# Binding a helical patch on an Orenia methyltransferase family protein

How does a small protein grip a surface where oily side chains sit right beside charged ones? That is the problem posed by this site on a methyltransferase family protein from Orenia: a largely hydrophobic helix, with lysine and arginine close by.

The target sequence, possibly a single domain, is: MNNRDLCEDKRSISGSFSWHTDAYTCKKYEADRVLLYDSLLKRLHSLNFNSILDVGCGKGSLLARINKFDQSITLAGLDSSADKIRVAKRRLGEKSDLIICDSEILPWDEGSFDLVVCSEAFQRYTHPERVLSEMKRVIKPNGYLIVGDYWKITPLRQINNLFRAILNNSLKIYSKTEISDLLEQYSFKLTEWELIDNSIYILVAQKGVSIN

The starting design, a 69-residue minibinder, is: SREEEAMRELDRLLDAYEGSSDAEIERALRELFRAMRRVGFTPEQIRRLARALRRAFPSQAGVIEVLAR

Here is the predicted structure of the unmutated complex.
Amino acid sequence: MNNRDLCEDKRSISGSFSWHTDAYTCKKYEADRVLLYDSLLKRLHSLNFNSILDVGCGKGSLLARINKFDQSITLAGLDSSADKIRVAKRRLGEKSDLIICDSEILPWDEGSFDLVVCSEAFQRYTHPERVLSEMKRVIKPNGYLIVGDYWKITPLRQINNLFRAILNNSLKIYSKTEISDLLEQYSFKLTEWELIDNSIYILVAQKGVSIN
Amino acid sequence: SREEEAMRELDRLLDAYEGSSDAEIERALRELFRAMRRVGFTPEQIRRLARALRRAFPSQAGVIEVLAR
């Protein structure tokens, strides 16, 4: 993954998040994003799955790396940006199911995927509960949810969250406890949490088998 | 927009934590407090943020106290 693609993806992810354009901030963000993708792929390598949905897939960078790893995996992706999906379709070709849609409605049937990954997107949802409800619906029993996103240490995380809440900005950096509690409400059990370089986190959660 | 500029100033300050001189941090703090007032933060909101900022930037606590007044 080249630095230009990483920087472009950062600038394309808009809304309530304000990204700096100065060279120092862009270089740090690019390094953190490489670390995030490598860490996600490490977990994906350790799990058995035949199908994956990338919620907020952007230009398809993560899906393309999964495809290189194992071409037998069924790939699906969703992003609200038509421009990003157009790039993703060129990158991944016709074998991938790529949809332009809001993450609050996942246009796949119940139990369609072994695994859902959400990278660089979860902290920006206005209604994370609605997105989680849909992720629960499309993930097979005993399937997995993987989330990877940026982190800030205490007290910078709390400053970020307070300032953005005052401006009614949807971006929020959840604590481990907050996200674990939220996941449990949607029948996900947190099985792994890792904070990497104090700048990114990865979590793995497993969907329970019970419930109608 | 003014909100986007204010968010940029916050992000600049939070990213400056380990890499900037005291003078650079002080200038960033002054710009952040001006942005908060331009956007319309109440004195109470500014005071809450100032308490958190003093924990993050203890060498600047006096400056932050003055800026929050």
């Amino acid at each position: 993954m080249n630095n230009r693609d990483l920087c472009e993806d950062k600038r394309s992810i808009s809304g309530s998040f304000s990204w700096h354009t100065d060279a120092y901030t862009c270089k740090k963000y690019e390094a953190d994003r490489v670390l995030l993708y490598d860490s996600l792929l490490k977990r994906l390598h350790s799990l058995n799955f035949n199908s994956i949905l990338d919620v907020g897939c952007g230009k398809g960078s993560l899906l393309a790396r999964i495809n290189k790893f194992d071409q037998s995996i069924t790939l699906a992706g969703l992003d609200s940006s038509a421009d990003k999906i157009r790039v993703a379709k060129r990158r991944l070709g016709e074998k991938s199911d790529l949809i332009i849609c809001d993450s609050e409605i996942l246009p796949w049937d119940e139990g369609s995927f072994d695994l859902v990954v959400c990278s660089e997107a979860f902290q920006r949802y206005t209604h994370p509960e609605r997105v989680l409800s849909e992720m629960k619906r499309v993930i097979k029993p005993n399937g997995y949810l993987i989330v990877g996103d940026y982190w800030k240490i205490t007290p910078l995380r709390q400053i970020n969250n307070l300032f953005r809440a005052i401006l009614n900005n949807s971006l929020k950096i959840y604590s481990k406890t907050e996200i674990s509690d939220l996941l449990e409400q949607y029948s996900f059990k947190l099985t792994e949490w890792e904070l990497i370089d104090n700048s990114i986190y990865i979590l793995v959660a497993q969907k329970g088998v019970s419930i109608n | 927009s003014r909100e986007e500029e204010a968010m940029r100033e916050l992000d600049r300050l939070l990213d400056a934590y380990e890499g900037s001189s005291d003078a650079e941090i002080e200038r960033a703090l002054r710009e952040l407090f001006r942005a908060m007032r331009r956007v319309g933060f109440t004195p109470e909101q500014i005071r809450r943020l100032a308490r958190a900022l003093r924990r993050a930037f203890p060498s600047q606590a006096g400056v932050i106290e003055v800026l929050a007044r």

Every structure and binding effect described here is computed, not measured. Each variant is compared with the baseline, the best design up to that point. Mutations are always in the binder, and residues numbered above 150 are always the target's.

## The helices facing the target's Phe163 and Leu167

Does p.Leu49Glu damage binding? It does: predicted binding suffers badly. Leu49, on the binder's third helix, rests against the target's Leu162 and Phe163, whereas the glutamate variant has no reliable pose. The likely cost is burying a charge against hydrocarbon.

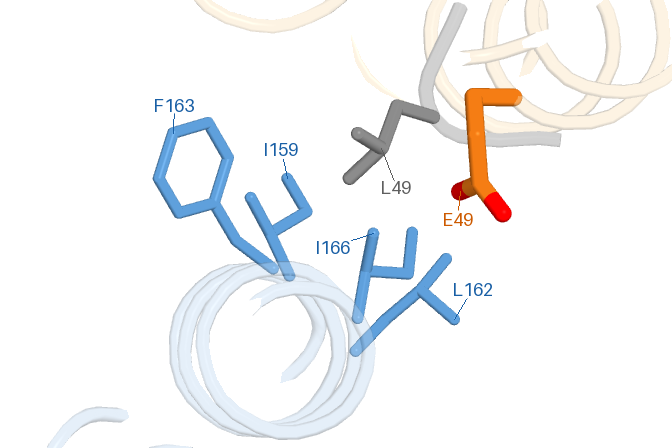
The p.Leu49Glu mutation is overlaid on the baseline pose, old side chain gray and new orange, with target residues Ile159, Leu162, Phe163 and Ile166 in blue. Throughout, dashed lines are the polar contacts of just the one model drawn; the discussion ignores those that don't recur across predictions.

What is the expected effect of p.Glu4Thr, p.Met7Trp and p.Tyr17Phe together? Much weaker binding. On the first helix, Glu4 has no steady partner, Met7 touches the target's Leu167 and Asn169, and Tyr17 touches Leu156. The variant finds no dependable placement. Tryptophan may be too bulky, but no single mutation can be blamed.

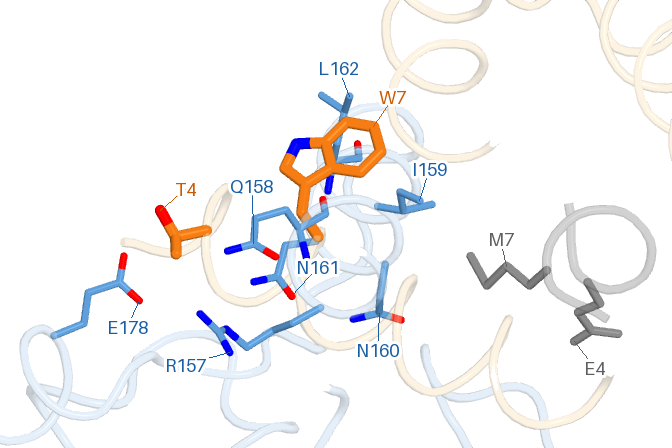
The p.Met7Trp and p.Glu4Thr mutations are overlaid on the baseline pose, with target residues including Arg157 through Leu162.

Is p.Met7Gln deleterious? Yes, severely so in the prediction. Methionine's contacts with Leu167 and Asn169 give way to an uncertain pose. Glutamine is similar in size but ends in a polar amide, which suggests that this spot needs hydrophobic character.

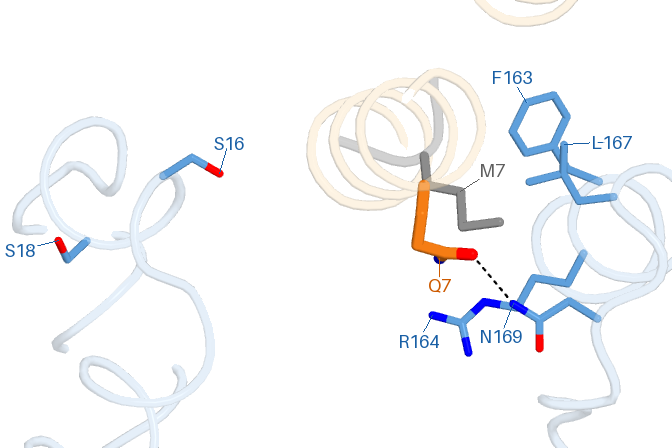
The p.Met7Gln mutation is shown with target residues including Phe163, Arg164, Leu167 and Asn169.

Does the p.Phe41Pro variant bind more tightly or more loosely? More tightly, as modelled, and it becomes the baseline. Phe41, in the loop between the binder's second and third helices, covers the target's Phe163, Ile166 and Leu167, while proline only grazes Ile166. The pose shifts, and the binder's Leu14 loses Asn160. These losses do not explain the gain; perhaps proline stiffens the loop.

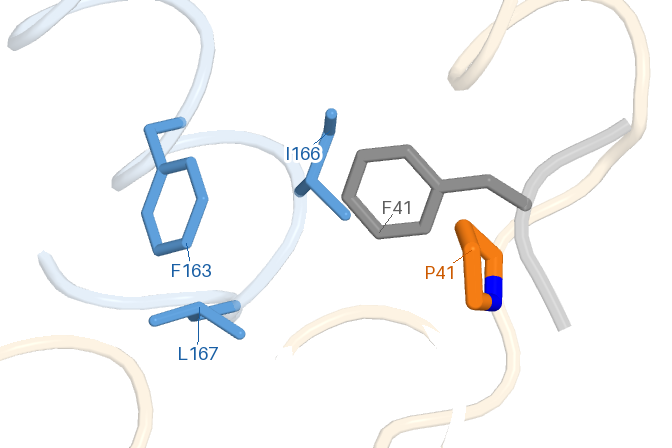
The p.Phe41Pro mutation is shown with the target's Phe163, Ile166 and Leu167.

What does p.Met7Leu do to affinity? It raises predicted affinity, and leucine is carried forward. In the shifted pose, methionine lies against the target's Arg164 and Leu167, and so does leucine. With the partners unchanged, the benefit may come from a less flexible side chain that remains hydrophobic.

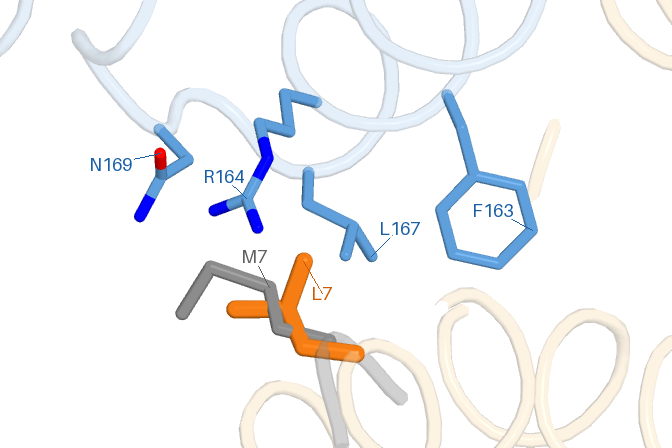
The p.Met7Leu mutation is shown with the target's Phe163, Arg164, Leu167 and Asn169.

## The second and third helices and their connecting loop

Is the variant with p.Ala28Asp, p.Pro41Phe and p.Ala52Leu a stronger binder? No, it is predicted to be far weaker. In the baseline, Ala28 has no steady target contact, Pro41 brushes Ile166, and Ala52 brushes Ile159 and Leu162. The variant has no trustworthy pose, so this result alone cannot separate the three mutations.

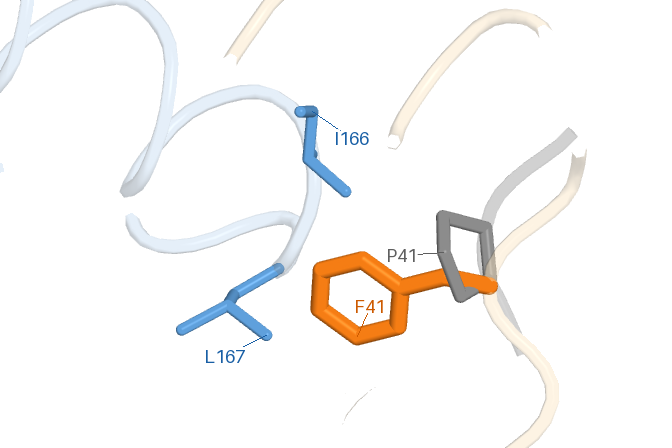
The p.Pro41Phe mutation is overlaid on the baseline pose beside the target's Ile166 and Leu167.

Does p.Ala28Asp by itself damage binding? It does: modelled binding falls sharply, again without a settled pose, so it could account for the previous result. Contacts offer no explanation, since this second-helix position lies away from the target. Aspartate is a poor helix former and may disturb the binder's own fold.

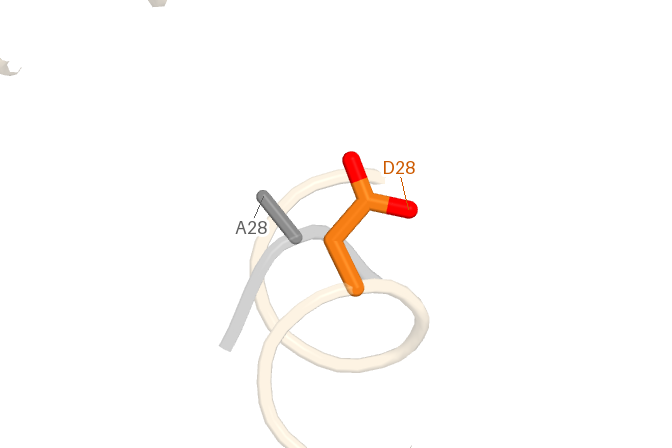
The p.Ala28Asp mutation is overlaid on the baseline pose, with no target residue near enough to draw.

What should we expect from p.Val39Ala, p.Pro41Phe and p.Ala52Leu? Enhanced binding is predicted, and all three enter the baseline. Alanine at 39 keeps only a trace of valine's contact with the target's Leu167. Phe41 regains Phe163, Ile166 and Leu167, and Leu52 presses on Gln158 and Ile159, where alanine scarcely reached the surface.

Elsewhere, the binder's Glu3 picks up Leu167, Tyr17 picks up Ile153, and Asp15 forms a salt bridge with Lys152, while Leu14 loses Ile159 and Met36 loses Ile166. Fuller coverage of the target helix plausibly helps, but the credit belongs to the combination.

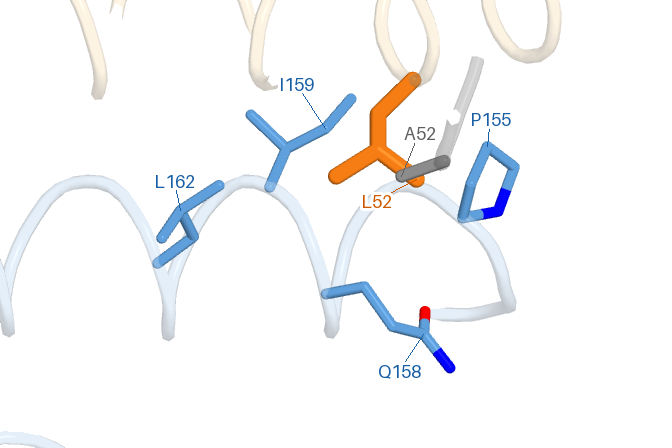
The p.Ala52Leu mutation is shown with the target's Pro155, Gln158, Ile159 and Leu162.

Is p.Gln45Lys deleterious? No, it is predicted to be about neutral, and the baseline keeps glutamine. Both third-helix side chains lean on the target's Ile166, probably through their hydrocarbon stems, leaving the tip free to vary.

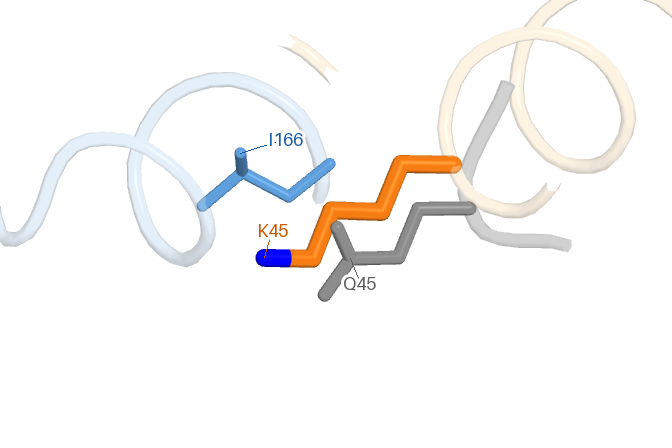
The p.Gln45Lys mutation is shown with the target's Ile166.

## The rim and center of the interface

Do p.Tyr17Pro, p.Phe41Tyr and p.Leu49Val together make binding tighter or looser? Neither: modelled binding is about the same, and the baseline stands. Position 17 trades the target's Ile153 and Leu156 for the target's Tyr24. Tyr41 keeps phenylalanine's partners and adds a hydrogen bond to the backbone of Phe163. The shorter Val49 retains Leu162 and Phe163 but loses Ile159, while the binder's Leu52 gains Leu162. Gains and losses may cancel.

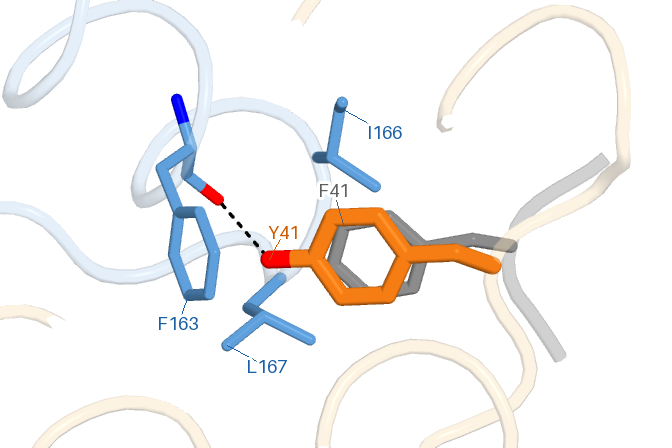
The p.Phe41Tyr mutation is shown with the target's Phe163, Ile166 and Leu167.

What does p.Ala16Tyr do to affinity? It leaves predicted affinity much as it was and is not retained. Alanine, on the first helix, has no steady partner; tyrosine reaches the target's Tyr24, but the binder's Leu14 loses Leu156. A new contact at the rim need not be a net gain.

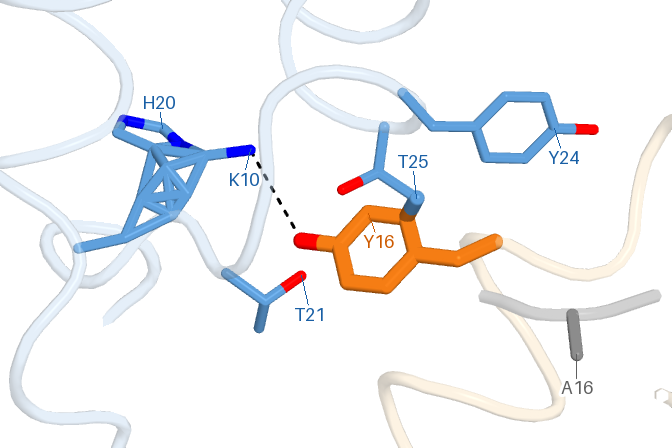
The p.Ala16Tyr mutation is shown with target residues including His20, Thr21, Tyr24 and Thr25.

Is the variant with p.Phe41Tyr, p.Leu49Ile and p.Leu52Ala a stronger binder? No, it is computed to be much weaker, with no convincing pose. The three original residues together cover the target helix from Gln158 to Leu167. Tyr41 was tolerated in other company, so reshaping 49 while shortening 52 may undermine the packing around Ile159, though neither change is isolated.

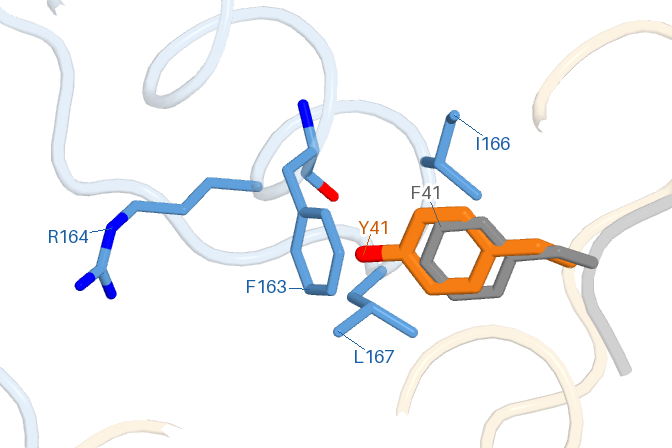
The p.Phe41Tyr mutation is overlaid on the baseline pose with the target's Phe163, Arg164, Ile166 and Leu167.

Do p.Glu18Ala, p.Phe41Met and p.Leu53Ile damage binding? They don't: predicted binding is stable, and the baseline is unchanged. Loop position 18 gives up a faint touch on the target's Tyr24. Met41 keeps all of phenylalanine's partners, and Ile53, like leucine, meets Ile159. The binder's Leu14 gains Ile159 and Leu49 gains Ile166, while Glu3 loses Leu167. These hydrophobic swaps seem to preserve the packing, even without a ring at 41.

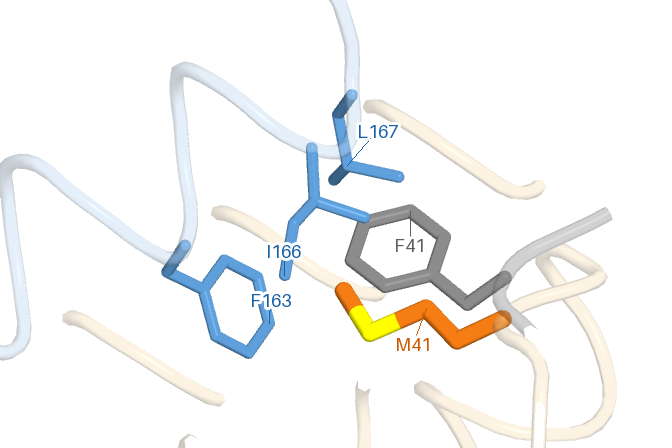
The p.Phe41Met mutation is shown with the target's Phe163, Ile166 and Leu167.

What is the expected effect of p.Asp11Ile? Greatly diminished binding, so aspartate stays. Asp11, on the first helix, forms a salt bridge with the target's Arg164. Isoleucine cannot, and the variant has no well-defined pose. The charge pair may help hold the binder in register.

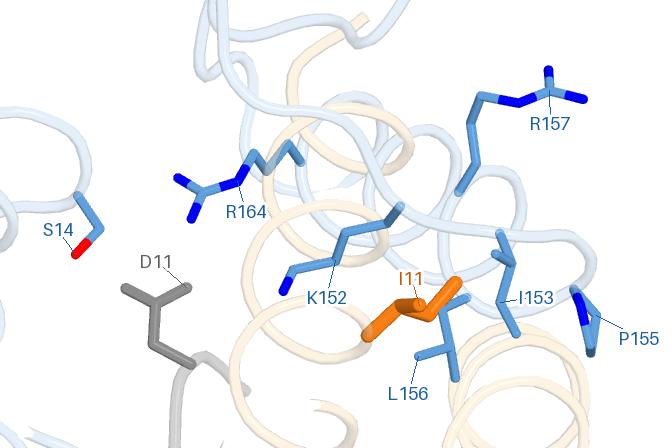
The p.Asp11Ile mutation is overlaid on the baseline pose with target residues including Lys152, Leu156, Arg157 and Arg164.

Is p.Phe41Asp deleterious? Yes, strongly so in the model. Phenylalanine's contacts with Phe163, Ile166 and Leu167 give way to no credible pose. Since proline, tyrosine and methionine each appear here in variants that fare well enough, the likely trouble is a charge facing an oily surface.

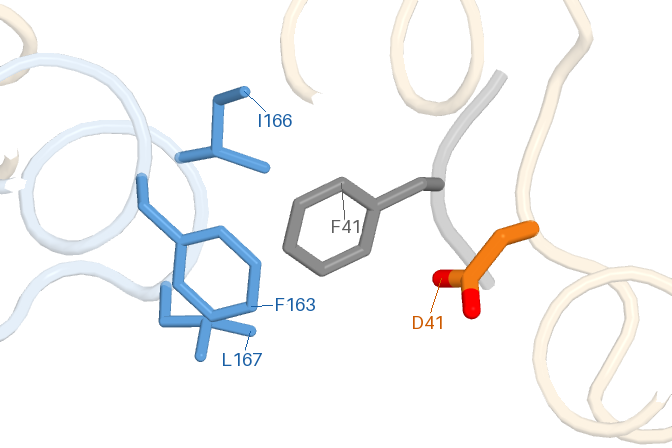
The p.Phe41Asp mutation is overlaid on the baseline pose with the target's Phe163, Ile166 and Leu167.

## What the target asks of a binder

The best design carries p.Met7Leu, p.Val39Ala and p.Ala52Leu, with Phe41 restored. It is predicted to bind far better than the start, with a confidently modelled interface.

Its sequence is: SREEEALRELDRLLDAYEGSSDAEIERALRELFRAMRRAGFTPEQIRRLARLLRRAFPSQAGVIEVLAR

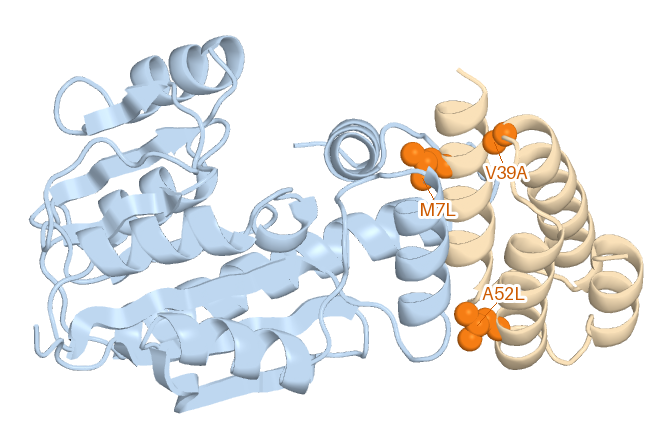
The final complex shows the target in pale blue, the binder in pale orange and the side chains that differ from the start as orange spheres.

The predictions favor a hydrophobic cradle around the target's Phe163, formed by the binder's Ala6, Leu7, Leu10, Leu32, Met36, Phe41 and Leu49, with Leu52 and Leu53 extending it over Ile159. Leucine does best among the residues tried at 7. Position 41 accepts several uncharged, largely nonpolar side chains, and 45 takes glutamine or lysine.

Beside that cradle, the predictions favor keeping Asp11 paired with the target's Arg164. The binder's Asp15 also pairs with Lys152, though it is never varied. They disfavor acidic residues at 41 or 49, glutamine at 7, isoleucine at 11, and aspartate at 28, even though that position lies outside the interface.